# A minibinder against a SpoU-type methyltransferase domain

The binder covers an acidic patch on a tRNA/rRNA methyltransferase SpoU type domain-containing protein from Saprospirales. The patch spans two helices and the neighbouring loops and strand, with carboxylates scattered around leucines and alanines. All structures here are modelled, so read every effect on binding as a prediction, not a measurement.

Target sequence: MPKDPNRPLSFHDLRPRPAERQAEIRTDRFPIALLLDRLVDPGNLGLLFRLADAARLQEIILWQTPMDEPGRKTRRIARSTVPIVPFRHLQTEAELAALTDEYSLVALEYTNRSIPYTEFQPTGPVLLLAGNEQEGLSPLLLDAAEASIHLPMYGLNSSLNVACAASVAVYDLLGKFRT

Starting binder, 67 residues: MITEERVRRRLEFQRGRFPPFIRAVRRFARANKGNPEAEELASELRVLSLRILRALREAADALREAR

A model of the two together, with the target as the first chain:
């Protein structure tokens, strides 16, 4: 009987990758990193760890966040991705200054100068800046960013959850680096 | 001649020049990789850039609030 093309694939169909491939994935990451500016919600952090693993992001940077370590809720939502995804906690201007050497800073924020995310073209490694759930990105990060990008909103709500917005922007950037 | 609004706009213009400057510092560091003096200068310029950005924003904000 013909195979059902619409049958969802199960865990057994999507078996874990071989050990050699897993070692490569841990070390060969796309030149896209994610900075989380004063992120406070453990659920959003968990979703962002899953994003970072799925997209093979370079790292997560926890910028001036009250969370020192991913907690129980974050680990539950993130599944097994917390030990896979590199992350570091940074707090000082000197540490931020060092990031401007490693990455082009790109703000994910609706501003007077932002452009639609699809129009941005990366010229090297990108640090995507995602803002606080309530306040958005801090003024220093917005001013230091090389570009600001936004997701156009076509509905009635003017904002989208930060993990959702980051996922869209990250996968668009991924496509640009693969070409 | 110069109004508070014109000064505020000038400060905003100067902030906008810093992302290209930060890129130039990165290019300088890359071109001089392995030179300890150049690496130290680049590190200092990156930190100073963030300090100046904060100061320019604070000055512009002070002018807006003075109204």
């Amino acid at each position: 009987m013909p195979k059902d093309p619409n049958r969802p694939l199960s865990f057994h169909d999507l078996r874990p990758r071989p050990a050699e491939r897993q070692a490569e994935i841990r070390t060969d990451r796309f030149p896209i990193a994610l900075l989380l500016d004063r992120l406070v919600d453990p659920g959003n952090l968990g979703l962002l760890f899953r994003l970072a693993d799925a997209a093979r992001l370079q790292e997560i940077i926890l910028w001036q966040t009250p969370m020192d370590e991913p907690g129980r809720k974050t680990r539950r939502i993130a599944r097994s991705t917390v030990p896979i995804v590199p992350f570091r906690h940074l707090q000082t201007e000197a540490e931020l200054a060092a990031l401007t050497d490693e990455y082009s800073l790109v703000a994910l924020e609706y501003t007077n100068r932002s452009i639609p995310y699809t129009e941005f073209q990366p010229t090297g490694p990108v640090l995507l800046l995602a803002g606080n759930e309530q306040e958005g990105l801090s003024p220093l990060l917005l001013d230091a960013a090389e570009a600001s990008i936004h997701l156009p909103m076509y509905g009635l709500n003017s904002s989208l959850n930060v993990a959702c917005a980051a996922s869209v922007a990250v996968y668009d950037l991924l496509g640009k680096f693969r070409t | 001649m110069i109004t508070e609004e014109r000064v505020r706009r000038r400060l905003e213009f100067q902030r906008g020049r810093f992302p290209p400057f930060i890129r130039a510092v990165r290019r300088f560091a890359r071109a001089n990789k392995g030179n300890p003096e150049a690496e130290e200068l680049a590190s200092e310029l990156r930190v100073l850039s963030l300090r100046i950005l904060r100061a320019l924003r604070e000055a512009a904000d002070a002018l807006r609030e003075a109204r």

Two binder helices face the patch. The first lies along the target's Thr100–Ser104 and Asp143–Glu146 stretches, while the second reaches from Glu93 and Asp101 across to Pro139 and Asp143. Each round makes one mutation in the incumbent, the best binder so far, and is judged against it.

## Round 1: Arg23→His

Arg23→His is predicted to impair binding severely. In the starting design, Arg23 on the first helix rests against the target's Glu146; with histidine, the binder has no reliable placement. A shorter, mostly neutral side chain is probably a poorer partner for that carboxylate.

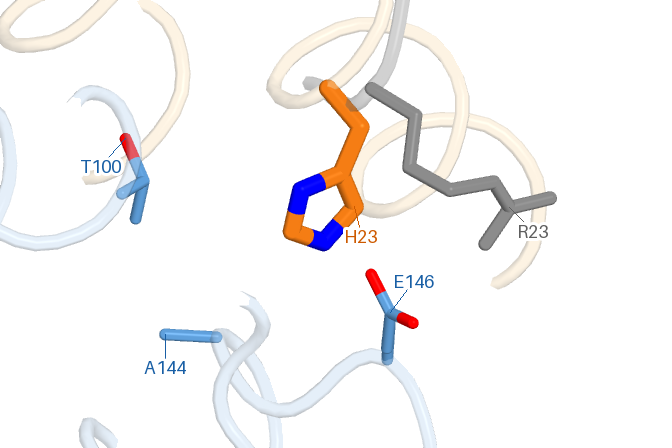
Arg23→His near Thr100, Ala144 and Glu146, with the old side chain gray, the new one orange and target residues blue. Here and below, any dashes link polar atoms that lie close in one sampled model; the discussion ignores those that don't recur across predictions.

## Round 2: Ala29→Lys

With Ala29→Lys, the design is expected to be a weaker binder. Ala29, on the first helix, only grazes the target's Asp101, and the lysine variant's pose is uncertain. The added charge looks complementary, but there may be too little room for a long side chain.

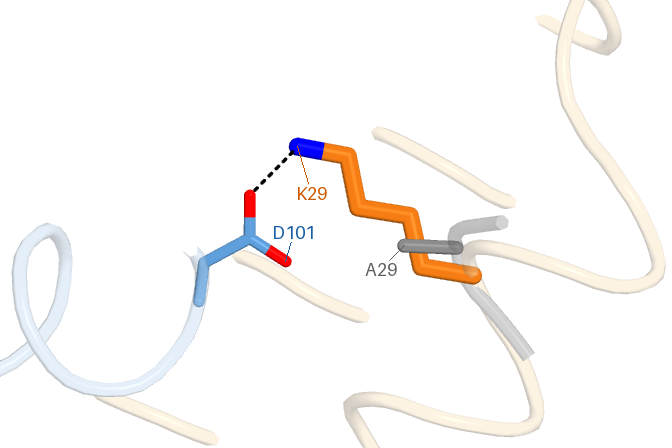
Ala29→Lys beside the target's Asp101.

## Round 3: Pro19→Val

The modelled interface deteriorates sharply with Pro19→Val. The first-helix proline sits against the target's loop residue Ala145, whereas the valine variant cannot be positioned with confidence. Proline's compact ring and constrained backbone may shape the binder to fit this loop.

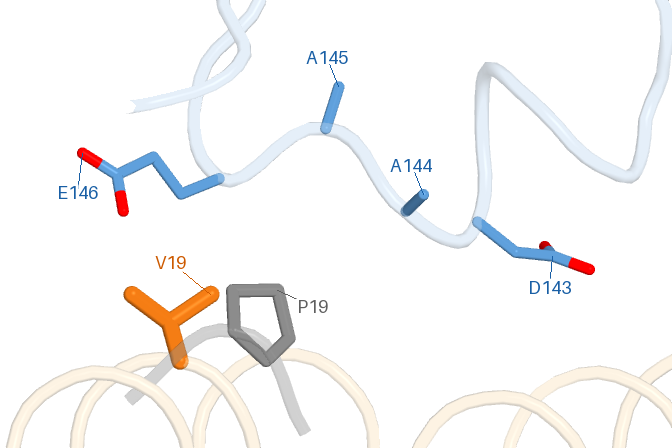
Pro19→Val alongside target residues Asp143 to Glu146.

## Round 4: Arg23→Ala

Arg23→Ala comes out far behind in the prediction. A methyl group has neither arginine's reach toward the target's Glu146 nor its charge, and no dependable pose emerges. Since even this small residue fares poorly, crowding is an unlikely common explanation at this position.

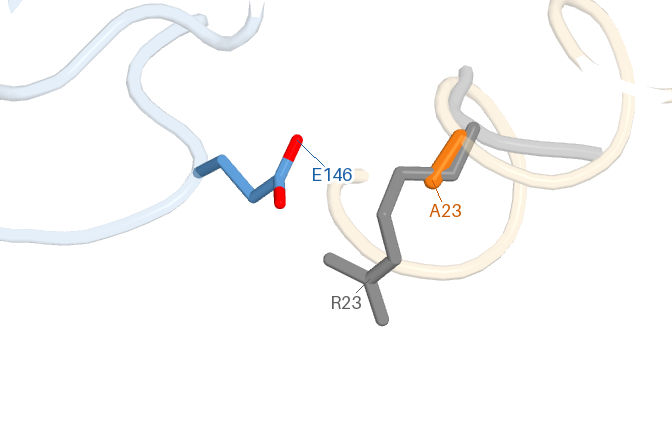
Arg23→Ala with the target's Glu146.

## Round 5: Arg30→Tyr

Arg30→Tyr is predicted to diminish binding greatly. Arg30, late in the first helix, hydrogen-bonds to the backbone of the target's Asp101. The variant's contacts are unresolved, but a rigid, neutral ring plausibly suits this acidic edge less well than a flexible, charged donor.

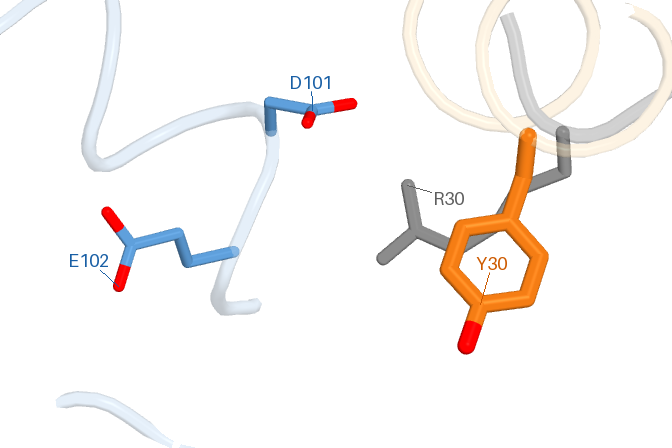
Arg30→Tyr laid onto the incumbent's pose, near the target's Asp101 and Glu102.

## Round 6: Arg26→Leu

Arg26→Leu is expected to give a much weaker binder. From the first helix, Arg26 hydrogen-bonds to the target's Ser104 and to the backbones of Thr100 and Tyr103, leans on Asp101, and forms a salt bridge with Glu146. Leucine's side chain can make none of those polar bonds, which likely explains why the model no longer settles on a pose.

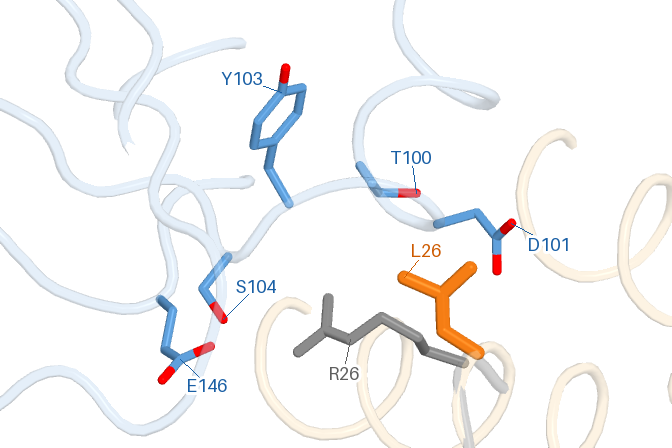
Arg26→Leu overlaid on the incumbent's pose, among the target's Thr100, Asp101, Tyr103, Ser104 and Glu146.

## Round 7: Arg23→Leu

The prediction puts Arg23→Leu behind, though by less than histidine or alanine. Again the binder's placement is doubtful. Leucine may mimic some of the packing of arginine's stem against the target's Glu146, but all three replacements give up its reach and dependable positive charge.

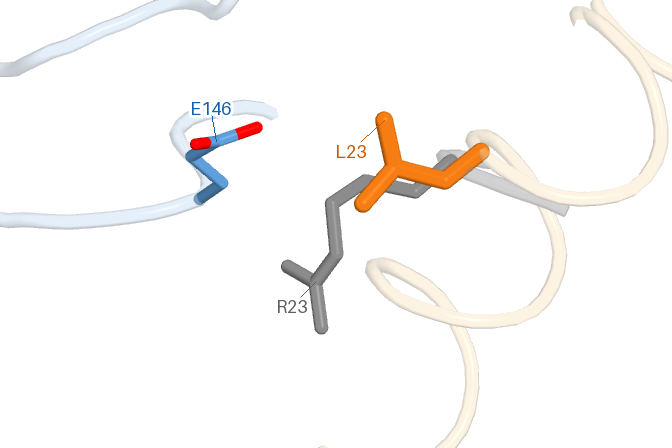
Arg23→Leu next to the target's Glu146.

## Round 8: Arg15→Lys

Arg15→Lys is predicted to impair binding. Arg15, on the first helix, forms a salt bridge with the target's Asp143, and no trustworthy pose is found with lysine. Because the charge is preserved, arginine's extra length or its paired hydrogen bonding to a carboxylate probably matters.

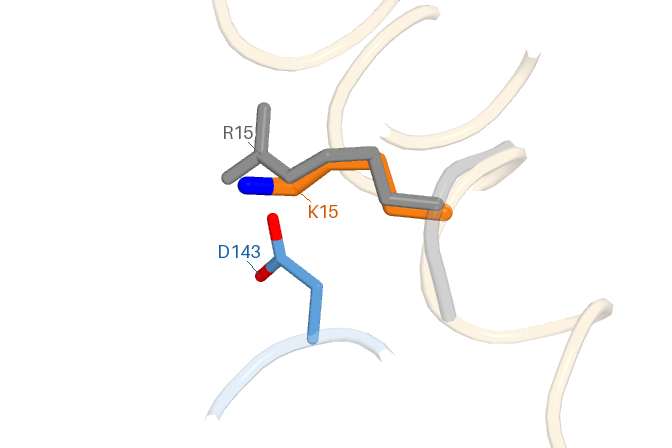
Arg15→Lys facing the target's Asp143.

## Round 9: Arg30→Phe

With Arg30→Phe, the modelled interface deteriorates badly. Phenylalanine cannot donate arginine's hydrogen bond to the target's Asp101 backbone, and the docking becomes uncertain. Together with tyrosine, this suggests that a neutral aromatic ring is unsuitable here, with or without a hydroxyl.

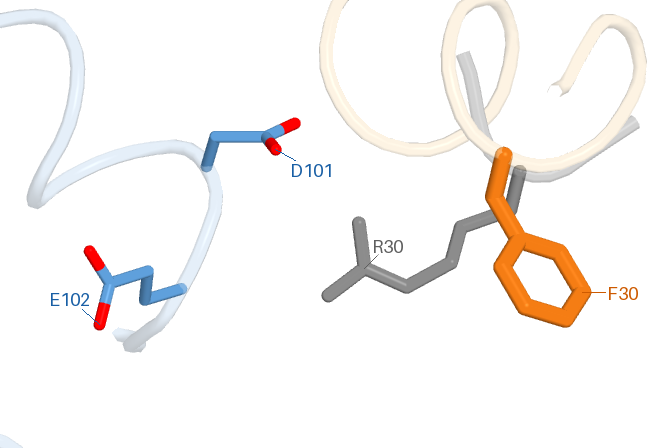
Arg30→Phe superimposed on nearby target residues Asp101 and Glu102.

## Round 10: Arg27→Glu

Arg27→Glu is predicted to boost binding, and the variant becomes the incumbent. Neither residue at this first-helix position touches the target consistently, and elsewhere binder Val47 loses its packing on the target's Ala94, so the contacts do not explain the gain. One possibility is that glutamate steadies the helix by pairing with the binder's own Arg23 or Arg30, each about a turn away.

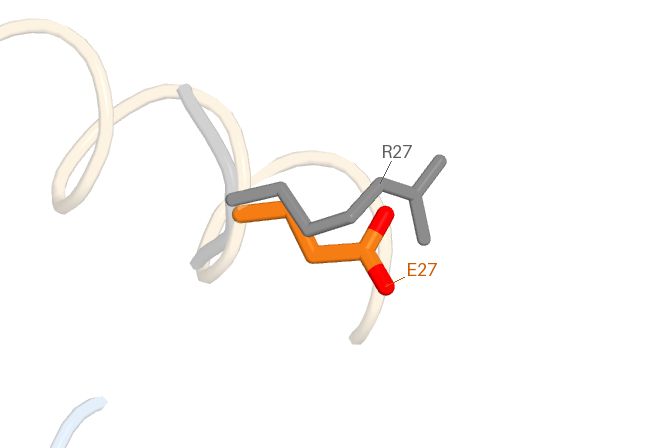
Arg27→Glu, with no target residue close enough to be drawn.

## Round 11: Arg51→Glu

Arg51→Glu, added to the Glu27 design, falls far behind in the prediction. Arg51, on the second helix, just brushes the target's Glu93, and the variant has no well-defined pose. Unlike the previous charge reversal, this one places an acid close to a target carboxylate, so repulsion is a likely cause.

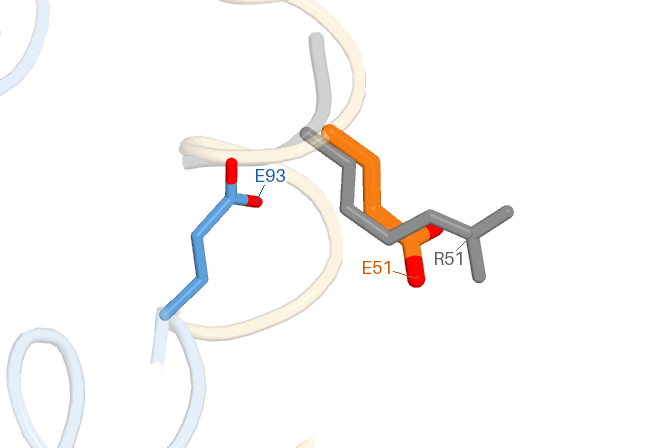
Arg51→Glu near the target's Glu93.

## Round 12: Val47→Phe

Val47→Phe is expected to make a far weaker binder. In the incumbent, this second-helix valine makes only glancing contact with the target's Ala94 and Ala97. Phenylalanine leaves the binding mode unclear, perhaps because the narrow space between the helices cannot take its ring.

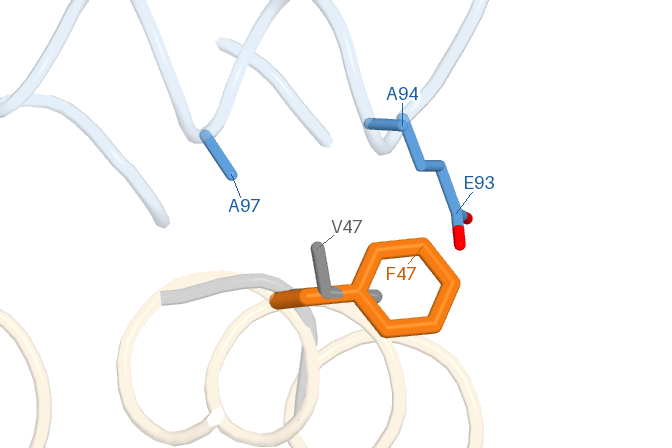
Val47→Phe opposite the target's Glu93, Ala94 and Ala97.

## Round 13: Pro19→Leu

Pro19→Leu is predicted to diminish binding markedly. As with valine, proline's contact with the target's Ala145 gives way to an unreliable pose. Two aliphatic replacements faring so poorly suggests that the position depends on proline's geometry more than on hydrophobicity alone.

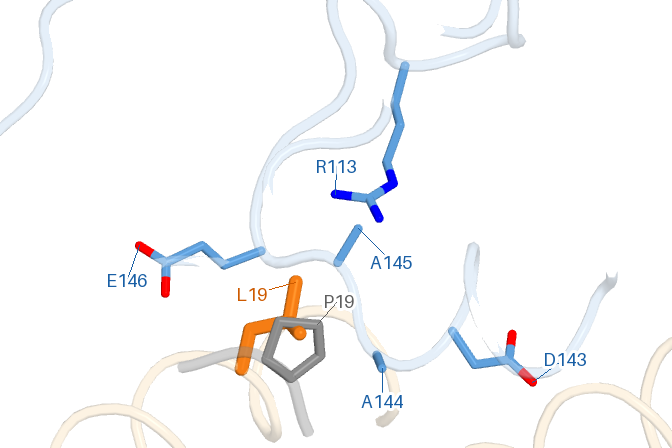
Pro19→Leu near the target's Arg113 and Asp143 to Glu146.

## Round 14: Leu53→Ile

The modelled interface improves greatly with Leu53→Ile, which joins Glu27 in the new incumbent. On the second helix, leucine lies against the target's Asp143 and Ala144, while isoleucine keeps only Asp143. Meanwhile, binder Pro19 gains contacts with the target's Ala144 and Glu146. Moving the side-chain branch nearer the backbone may let the first helix seat more closely on this loop.

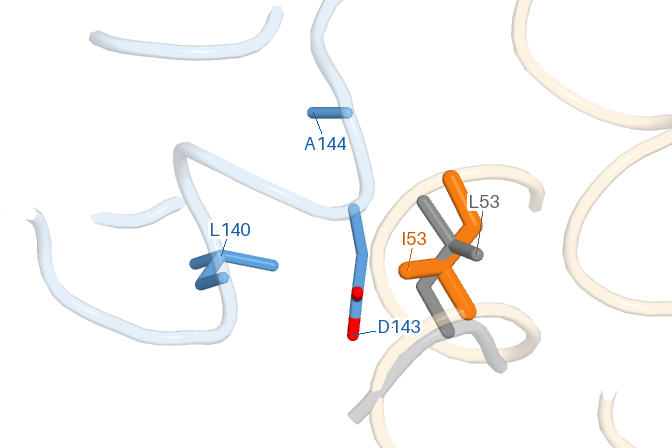
Leu53→Ile beside the target's Leu140, Asp143 and Ala144.

## Round 15: Arg26→Tyr

Arg26→Tyr is predicted to impair binding heavily, so the incumbent stands. Arg26 still ties together the target's Thr100, Asp101, Tyr103, Ser104 and Glu146, and the variant lacks a credible pose. Tyrosine offers a hydroxyl but, like leucine, presumably cannot replace a charged group that donates several hydrogen bonds at once.

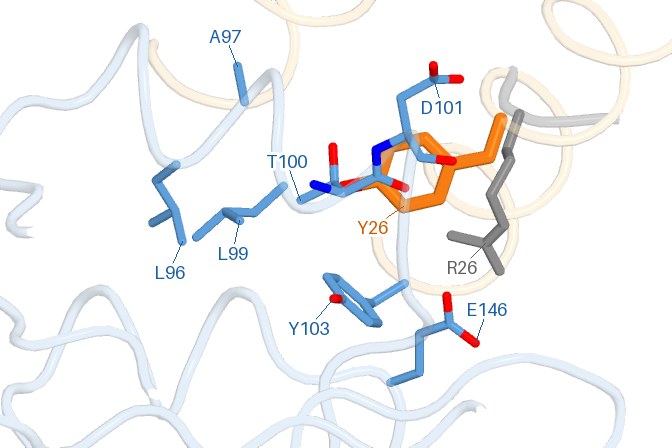
Arg26→Tyr laid onto the incumbent's pose, with target residues including Thr100, Asp101, Tyr103 and Glu146.

## The resulting design

The best design is Arg27→Glu + Leu53→Ile. It is expected to be a much stronger binder than the starting sequence, and its interface is modelled with confidence.

Final binder: MITEERVRRRLEFQRGRFPPFIRAVREFARANKGNPEAEELASELRVLSLRIIRALREAADALREAR

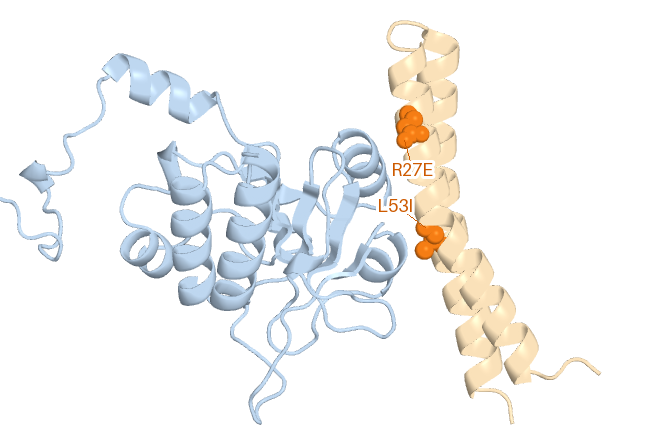
The final complex, with the target pale blue, the binder pale orange and the mutated side chains, Glu27 and Ile53, as orange spheres.

## What this target wants

The predictions favor arginines facing the target's carboxylates. Binder Arg26 is the hub, joining a salt bridge with Glu146 to hydrogen bonds with Thr100, Tyr103 and Ser104. In the final model, binder Arg23 also pairs with Glu146, Arg15 and Arg57 with Asp143, Arg46 with Asp101, and Arg54 with Glu93. Positions 46, 54 and 57 are untested, so their roles rest on the modelled structure alone.

Between the charges, the predictions favor closely fitting nonpolar side chains: binder Pro19 against target Ala144–Glu146, and Ile53 against Asp143. Binder Ile22 on target Thr100 and Leu50 on Glu93, Leu96 and Ala97, both also untested, complete the packing. Away from the contact surface, glutamate is preferred to arginine at binder position 27.

The modelled outcomes argue against neutral replacements for binder Arg23 or Arg26, lysine at 15, and valine or leucine at 19. They also discourage bulkier residues at 29 and 47, an acid at 51, and aromatics at 30, even though Arg30 is not among the final model's steady contacts.